# Fitting a nanobody to a PPOX class F420-dependent oxidoreductase

The site on this PPOX class F420-dependent oxidoreductase, from an Acidimicrobiia bacterium, posed a mixed chemical problem. It combined aromatic rings, which tend to seek cover from water, with positively charged side chains, which are costly to bury without a partner.

Target sequence: MLTDKARRLAEGANYAVVSSVLPSGQPQSHVMWVDTDGSDILINTLEGRQKLKNMEANPLVTITIINGTDFFDWVEIRGRVTSIEDGEAATAHIDKLSEQYFGGPFGGPRSPRAILRIKPERIVEHEPG

Starting nanobody (VHH): QVQLQESGGGLVQPGGSLRLSCAASGSPVSLFTMGWYRQDPGKGRELVALIDIFGGTDYAGSVKGRFTISRDNAKNTVYLEMSSLKPEDTAVYYCNADTQIEDEYRREFWGQGTQVTVSS

This is the structural model for those sequences.
């Protein structure tokens, strides 16, 4: 269900704001890297982070991907977490994200990490002016 | 991998001007807070100027009003326009790229430096 624009932005070196729901019901947002397998949005985070706990407890997620060279060019993706994967797959995935964003292997904390797969349910696109 | 290549240094008389360039490859400069630092031999690196991902700038007090940092995303290059140069500005100038986000993604990259010498 990804649009062509959403896929293009998710495949580039563009930051995303990922919003999840705290136990209180309050939205919590973080700036994160994203990629896609063509259908779903993937994100990667260290185990133990509040955002991971949020998404384990409540699968509703909003992801806004912003063109890094034109902040008025963006997409908002409303969706839900459909799987969480850890282990070697998650370690390999942070390297893949690092290749997308930095052009090389990830130099930060490699494990323990998790991949969150987000199925898009609604996409809102904004074209600059 | 992100690589930063400085250029534009040299010898200049007091009161003169120089433009330093930092050409990046491997990643867009738009992902980083970009900065210029300078260092005398045997001393630590001193912040000179920063430009964040939103285009906001910050300067060391000693260079405010004389130096201007800018970024050209299309050329993937950051500049430092230096004017009214003083002997105290003599240093090796380094380009820095730093995401300045949560530690799980934070990365910092440095260029090799370019020498600026301001002498009578």
């Amino acid at each position: 269900m990804l649009t062509d624009k959403a896929r293009r932005l998710a495949e580039g070196a563009n930051y995303a704001v990922v919003s999840s729901v705290l136990p209180s019901g309050q939205p919590q947002s973080h700036v994160m890297w994203v990629d896609t397998d063509g259908s779903d949005i993937l994100i990667n985070t260290l185990e133990g982070r509040q955002k991971l706990k949020n998404m384990e407890a409540n699968p509703l997620v909003t992801i806004t991907i912003i063109n890094g060279t034109d902040f008025f060019d963006w997409v908002e993706i409303r969706g839900r977490v459909t799987s969480i994967e850890d282990g070697e797959a998650a370690t390999a995935h942070i390297d893949k994200l690092s290749e997308q964003y930095f052009g090389g292997p990830f130099g930060g904390p490699r494990s323990p990490r998790a991949i969150l797969r987000i199925k898009p349910e609604r996409i809102v696109e904004h074209e600059p002016g | 991998q992100v690589q930063l290549q400085e250029s534009g240094g040299g010898l200049v008389q007091p009161g003169g001007s120089l433009r330093l360039s930092c050409a990046a490859s491997g990643s867009p400069v738009s992902l980083f807070t970009m900065g210029w630092y300078r260092q005398d031999p045997g001393k630590g690196r001193e912040l000179v100027a920063l430009i964040d991902i939103f285009g906001g700038t910050d300067y060391a007090g000693s260079v405010k009003g004389r130096f201007t940092i800018s970024r050209d995303n299309a050329k993937n290059t950051v500049y430092l326009e230096m004017s009214s140069l003083k002997p105290e500005d003599t240093a090796v100038y380094y380009c820095n790229a730093d995401t300045q986000i949560e530690d799980e993604y934070r990365r910092e990259f440095w260029g090799q430096g370019t020498q600026v010498t301001v002498s009578s």

Nothing was measured experimentally; all structures and binding effects were computational predictions. Each mutant was made from the working design, the best so far, and compared with it. Numbering runs sequentially along each chain, not by an antibody scheme.

## G26Q + E104H

When the binder took on G26Q + E104H, its predicted engagement was impaired. In CDR3, binder Glu104 had formed salt bridges with target Lys51 and Arg113, which a mostly neutral histidine would struggle to replace. Binder Gly26 had only grazed target Tyr101, Phe102 and Gly103. The mutant could not be placed reliably, and neither mutation could be blamed alone.

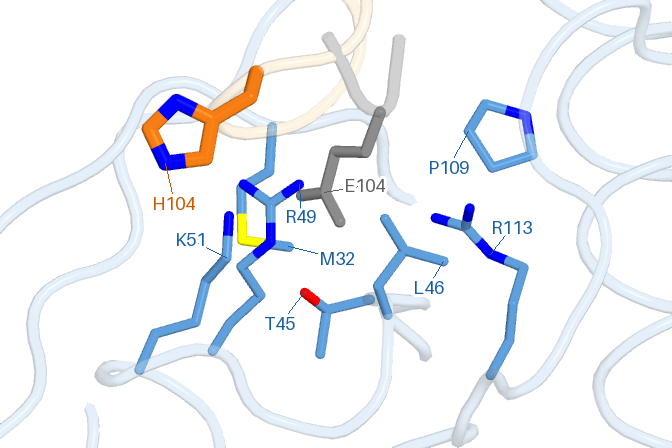
E104H overlaid on the earlier pose, with the old side chain gray, the new one orange, and target residues including Thr45, Lys51 and Arg113 blue. In every panel, a dashed line is a polar contact in that particular model; the text follows the consensus of the predictions, so the two can differ.

## L31P + E104F

Carrying L31P + E104F, the binder was predicted to bind less readily. Its CDR1 Leu31 had rested against target Ala13, Tyr15 and Tyr101, with a backbone hydrogen bond to Tyr15. No dependable pose emerged, but proline may have distorted that backbone, and phenylalanine lacked the charge of binder Glu104.

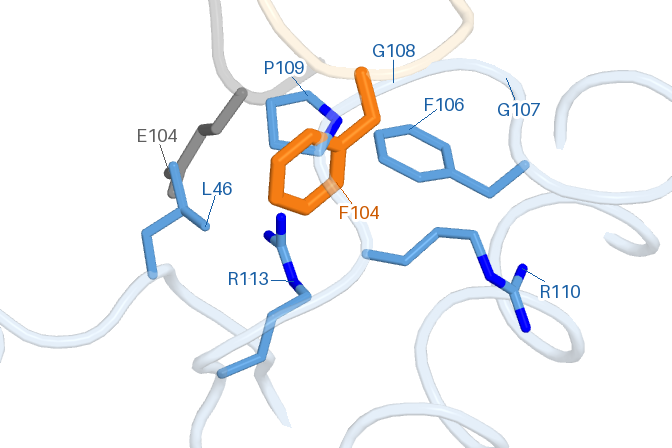
E104F overlaid on the earlier pose, near target Leu46, Pro109 and Arg113.

## F54R + R107L

As for F54R + R107L, the binder ended up binding worse in the prediction. Its CDR2 Phe54 had leaned on target Phe71, and its CDR3 Arg107 on target Phe102 and Gly107. A charge may have suited the Phe71 contact poorly, although the uncertain pose left the cause open.

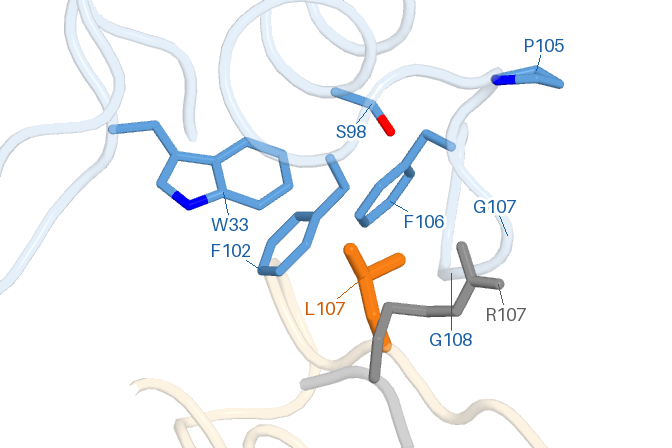
R107L beside target Trp33, Phe102 and Gly107.

## E104S + Y105I

The computed verdict on E104S + Y105I was an impaired binder. Binder Tyr105 had lain against target Met32 and Trp33 and hydrogen-bonded to the Asn44 backbone. Isoleucine offered neither ring nor hydroxyl, while serine removed the neighboring charge. Either loss could have mattered, and the new contacts were unresolved.

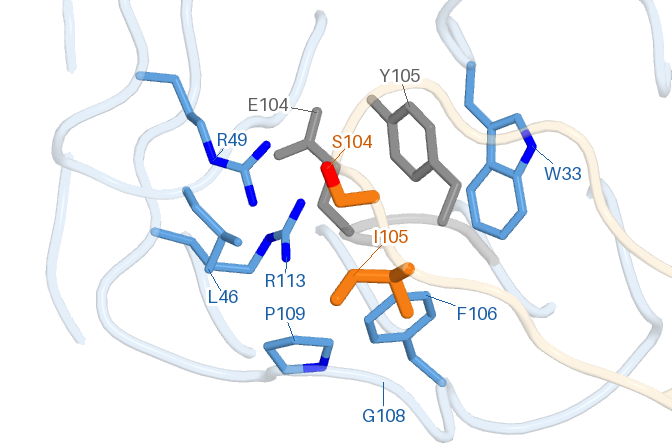
E104S + Y105I overlaid on the earlier pose, near target Trp33, Leu46 and Arg113.

## F54W + Y105F

Predicted affinity following F54W + Y105F turned out lower. Phenylalanine kept the ring of binder Tyr105 but dropped the hydroxyl available to the target's Asn44 backbone, while tryptophan added bulk opposite target Phe71. Without a trustworthy pose, a lost hydrogen bond and crowding both remained plausible.

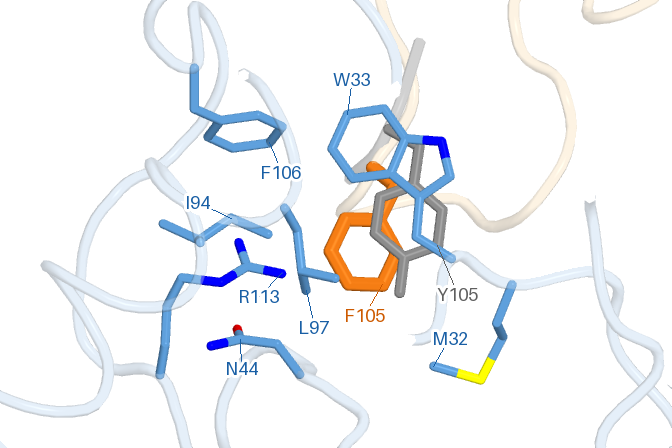
Y105F among target Met32, Trp33, Asn44 and Ile94.

## I101V + R107Q

Once the binder took on I101V + R107Q, its engagement was expected to suffer. Binder Ile101 had made no lasting target contact, whereas Arg107 had touched target Phe102 and Gly107. The mutant's position was uncertain, and the old contacts did not establish a cause.

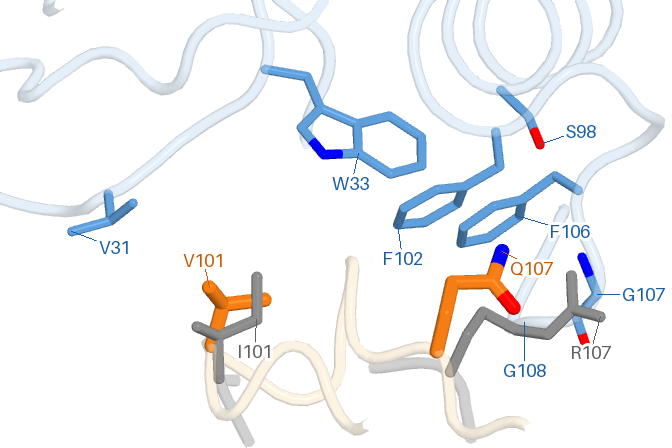
I101V + R107Q with target Val31, Trp33 and Phe102.

## E104L

With E104L alone, the binder was predicted to bind less readily. Besides its salt bridges, binder Glu104 had hydrogen-bonded to target Thr45 and the Leu46 backbone. Leucine offered similar bulk but none of this polar chemistry, and gave no reliable pose. This mutant isolated position 104, suggesting that the carboxylate mattered.

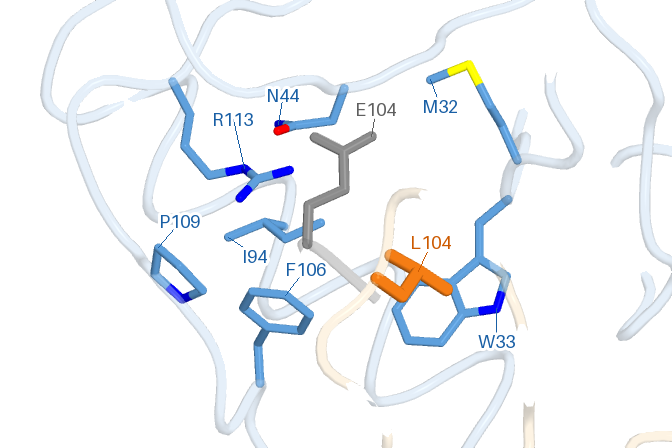
E104L near target Met32, Asn44 and Arg113.

## E102K + R107Q

As for E102K + R107Q, modelled binding ended up worse. Binder Glu102 had touched target His30 and paired with Arg49 and Lys51, so lysine probably turned attraction into repulsion. However, no clear pose emerged, and the accompanying change opposite target Phe102 prevented a firm attribution.

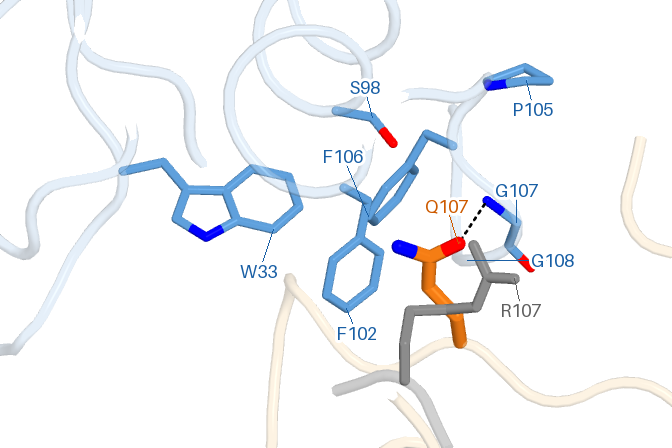
R107Q beside target Phe102, Phe106 and Gly107.

## F54A + E104Y

For F54A + E104Y, the predicted verdict was a weaker binder. Alanine removed most of the side chain that had reached target Phe71, and tyrosine could not form salt bridges with target Lys51 and Arg113. The pose was unsettled, but the result matched every other replacement of binder Glu104.

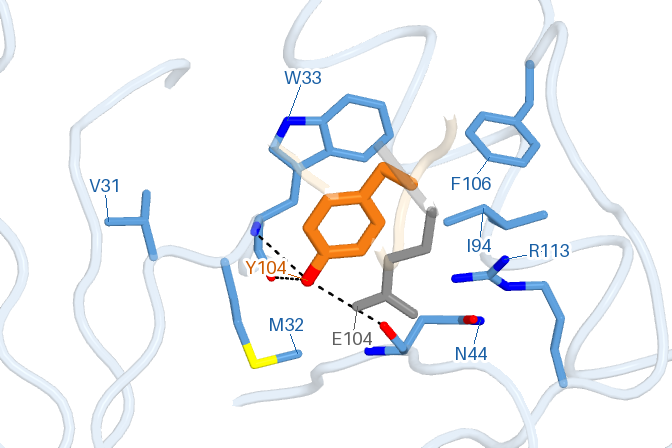
E104Y near target Met32, Trp33 and Arg113.

## S30T + R107P

When the binder acquired S30T + R107P, its computed engagement was impaired. Binder Ser30 had only brushed target Gly68 and Thr69. Threonine added a branch there, while proline restricted the CDR3 backbone near target Phe102. The loop may have been strained, though no reliable structure was available to show it.

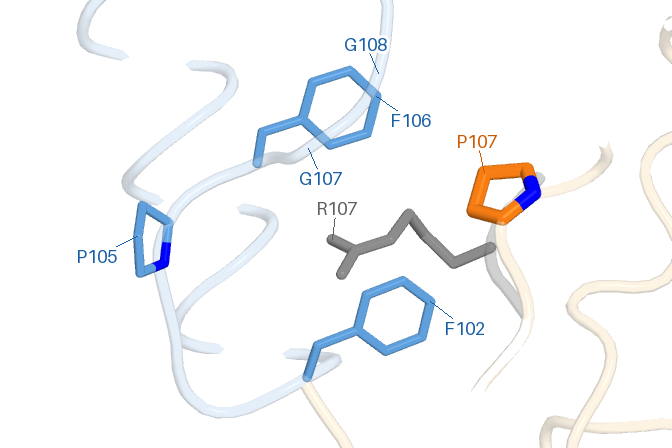
R107P overlaid on the earlier pose, beside target Phe102, Pro105 and Gly107.

## F54I + T99V

Carrying F54I + T99V, the binder was predicted to bind more readily, and this mutant replaced the starting sequence as the working design. Binder Ile54 kept the contact with target Phe71, so a ring appeared unnecessary there. Binder Val99 still met target Phe102, with a methyl in place of threonine's hydroxyl, plausibly a better match for an aromatic surface.

Neither mutation could be credited alone. The gain came even though binder Glu104 lost its hold on target Thr45 and its hydrogen bond to the Leu46 backbone.

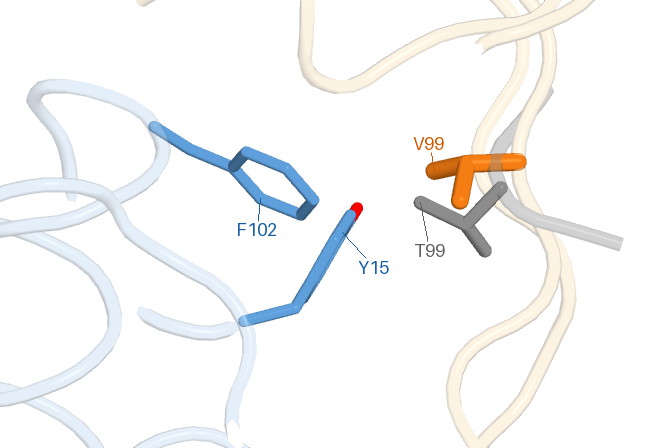
T99V with target Tyr15 and Phe102.

## R107G

As for R107G, the binder ended up binding better in the prediction, and the mutation was carried forward. Binder Arg107 had rested on target Phe102, which glycine scarcely reached. Elsewhere, binder Glu104 regained its packing and hydrogen bond with target Thr45 and gained a salt bridge with Lys51, while binder Glu102 lost contact with target His30.

Glycine's flexibility may have let CDR3 settle more favorably. Leucine, glutamine and proline would not have offered that freedom, although each had been tested only alongside another mutation.

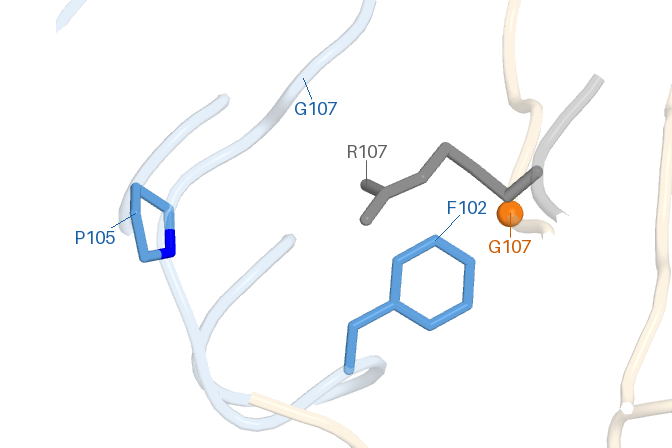
R107G beside target Phe102, Pro105 and Gly107.

## I53V

The computed verdict on I53V was a roughly equivalent binder, and the working design kept Ile53. That CDR2 residue had only skimmed target Phe71, and valine made no persistent contact. Trimming such a marginal interaction apparently cost little.

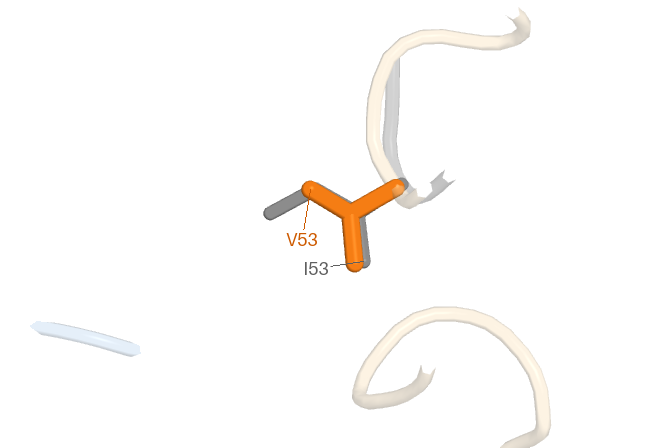
I53V, with no target residue close enough to be drawn.

## L31I + Q100T

Predicted affinity following L31I + Q100T turned out higher, and both mutations joined the working design. Binder Ile31 retained leucine's contacts with target Ala13, Tyr15 and Tyr101, including the backbone hydrogen bond, and also reached Phe102. Neither glutamine nor threonine at binder position 100 engaged the target steadily.

Binder Ile53 now met target Tyr15, while binder Val2 lost its packing against target Phe102, and binder Gly26 its backbone hydrogen bond to target Gly103. Isoleucine's branching may have fitted the aromatic patch better, but an indirect contribution from Q100T could not be excluded.

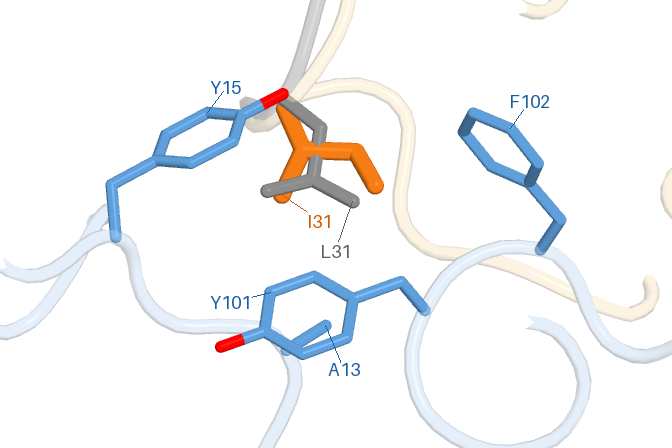
L31I among target Ala13, Tyr15, Tyr101 and Phe102.

## R106S

When the binder took on R106S, its predicted engagement was severely impaired, and the mutation was dropped. Binder Arg106 had lain against target Pro109, and the serine mutant could not be positioned with confidence. Serine was probably too short to cover the proline ring, although that contact alone hardly explained so large a loss.

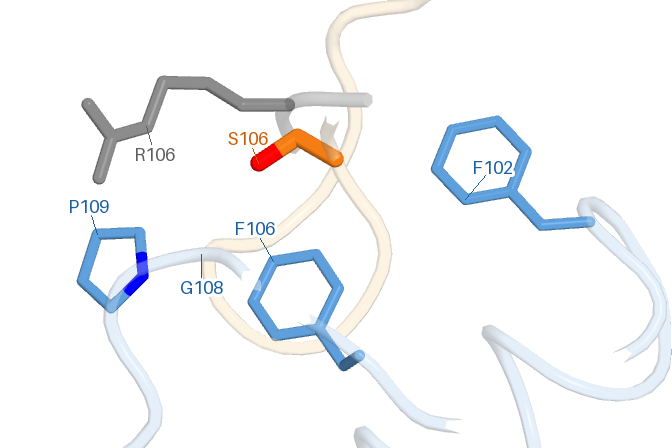
R106S overlaid on the earlier pose, near target Phe106, Gly108 and Pro109.

## The resulting design

The best design carried L31I + F54I + T99V + Q100T + R107G. It was predicted to bind far better than the start, with a confidently modelled interface.

Final sequence: QVQLQESGGGLVQPGGSLRLSCAASGSPVSIFTMGWYRQDPGKGRELVALIDIIGGTDYAGSVKGRFTISRDNAKNTVYLEMSSLKPEDTAVYYCNADVTIEDEYRGEFWGQGTQVTVSS

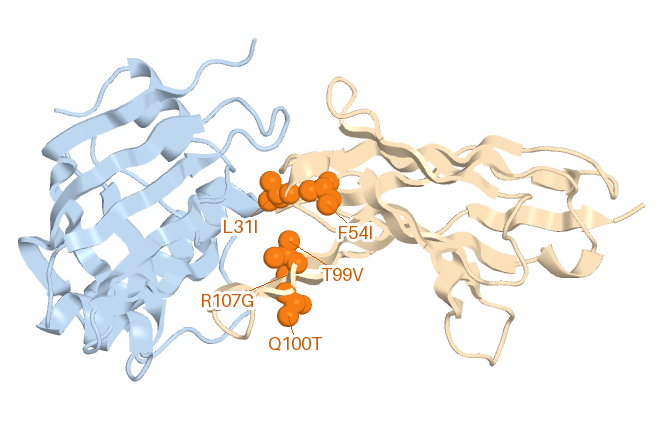
The whole final complex, with the target pale blue, the binder pale orange and the side chains that differ from the start as orange spheres.

## What this target wanted from a binder

Against the target's aromatic residues, the predictions favored branched, nonpolar side chains. Binder Ile31 spanned target Tyr15, Tyr101 and Phe102, and binder Ile54 met target Phe71. Binder Val99 joined Phe32 and Phe109 around target Phe102. These preferences came from paired mutations, so their individual weights remained uncertain.

Against target Arg49, Lys51 and Arg113, the predictions favored keeping the binder's acidic run of Glu102, Asp103 and Glu104, with the clearest evidence at 104. They also favored retaining binder Tyr105 for packing and hydrogen bonding around target Trp33 and Asn44, keeping the long Arg106 against target Pro109, and following it with a flexible glycine.

The changes most clearly disfavored were removing the carboxylate at binder position 104 and shortening Arg106 to serine. Paired mutants also cautioned against reversing the charge at 102, replacing Tyr105, or putting proline at 31 or 107.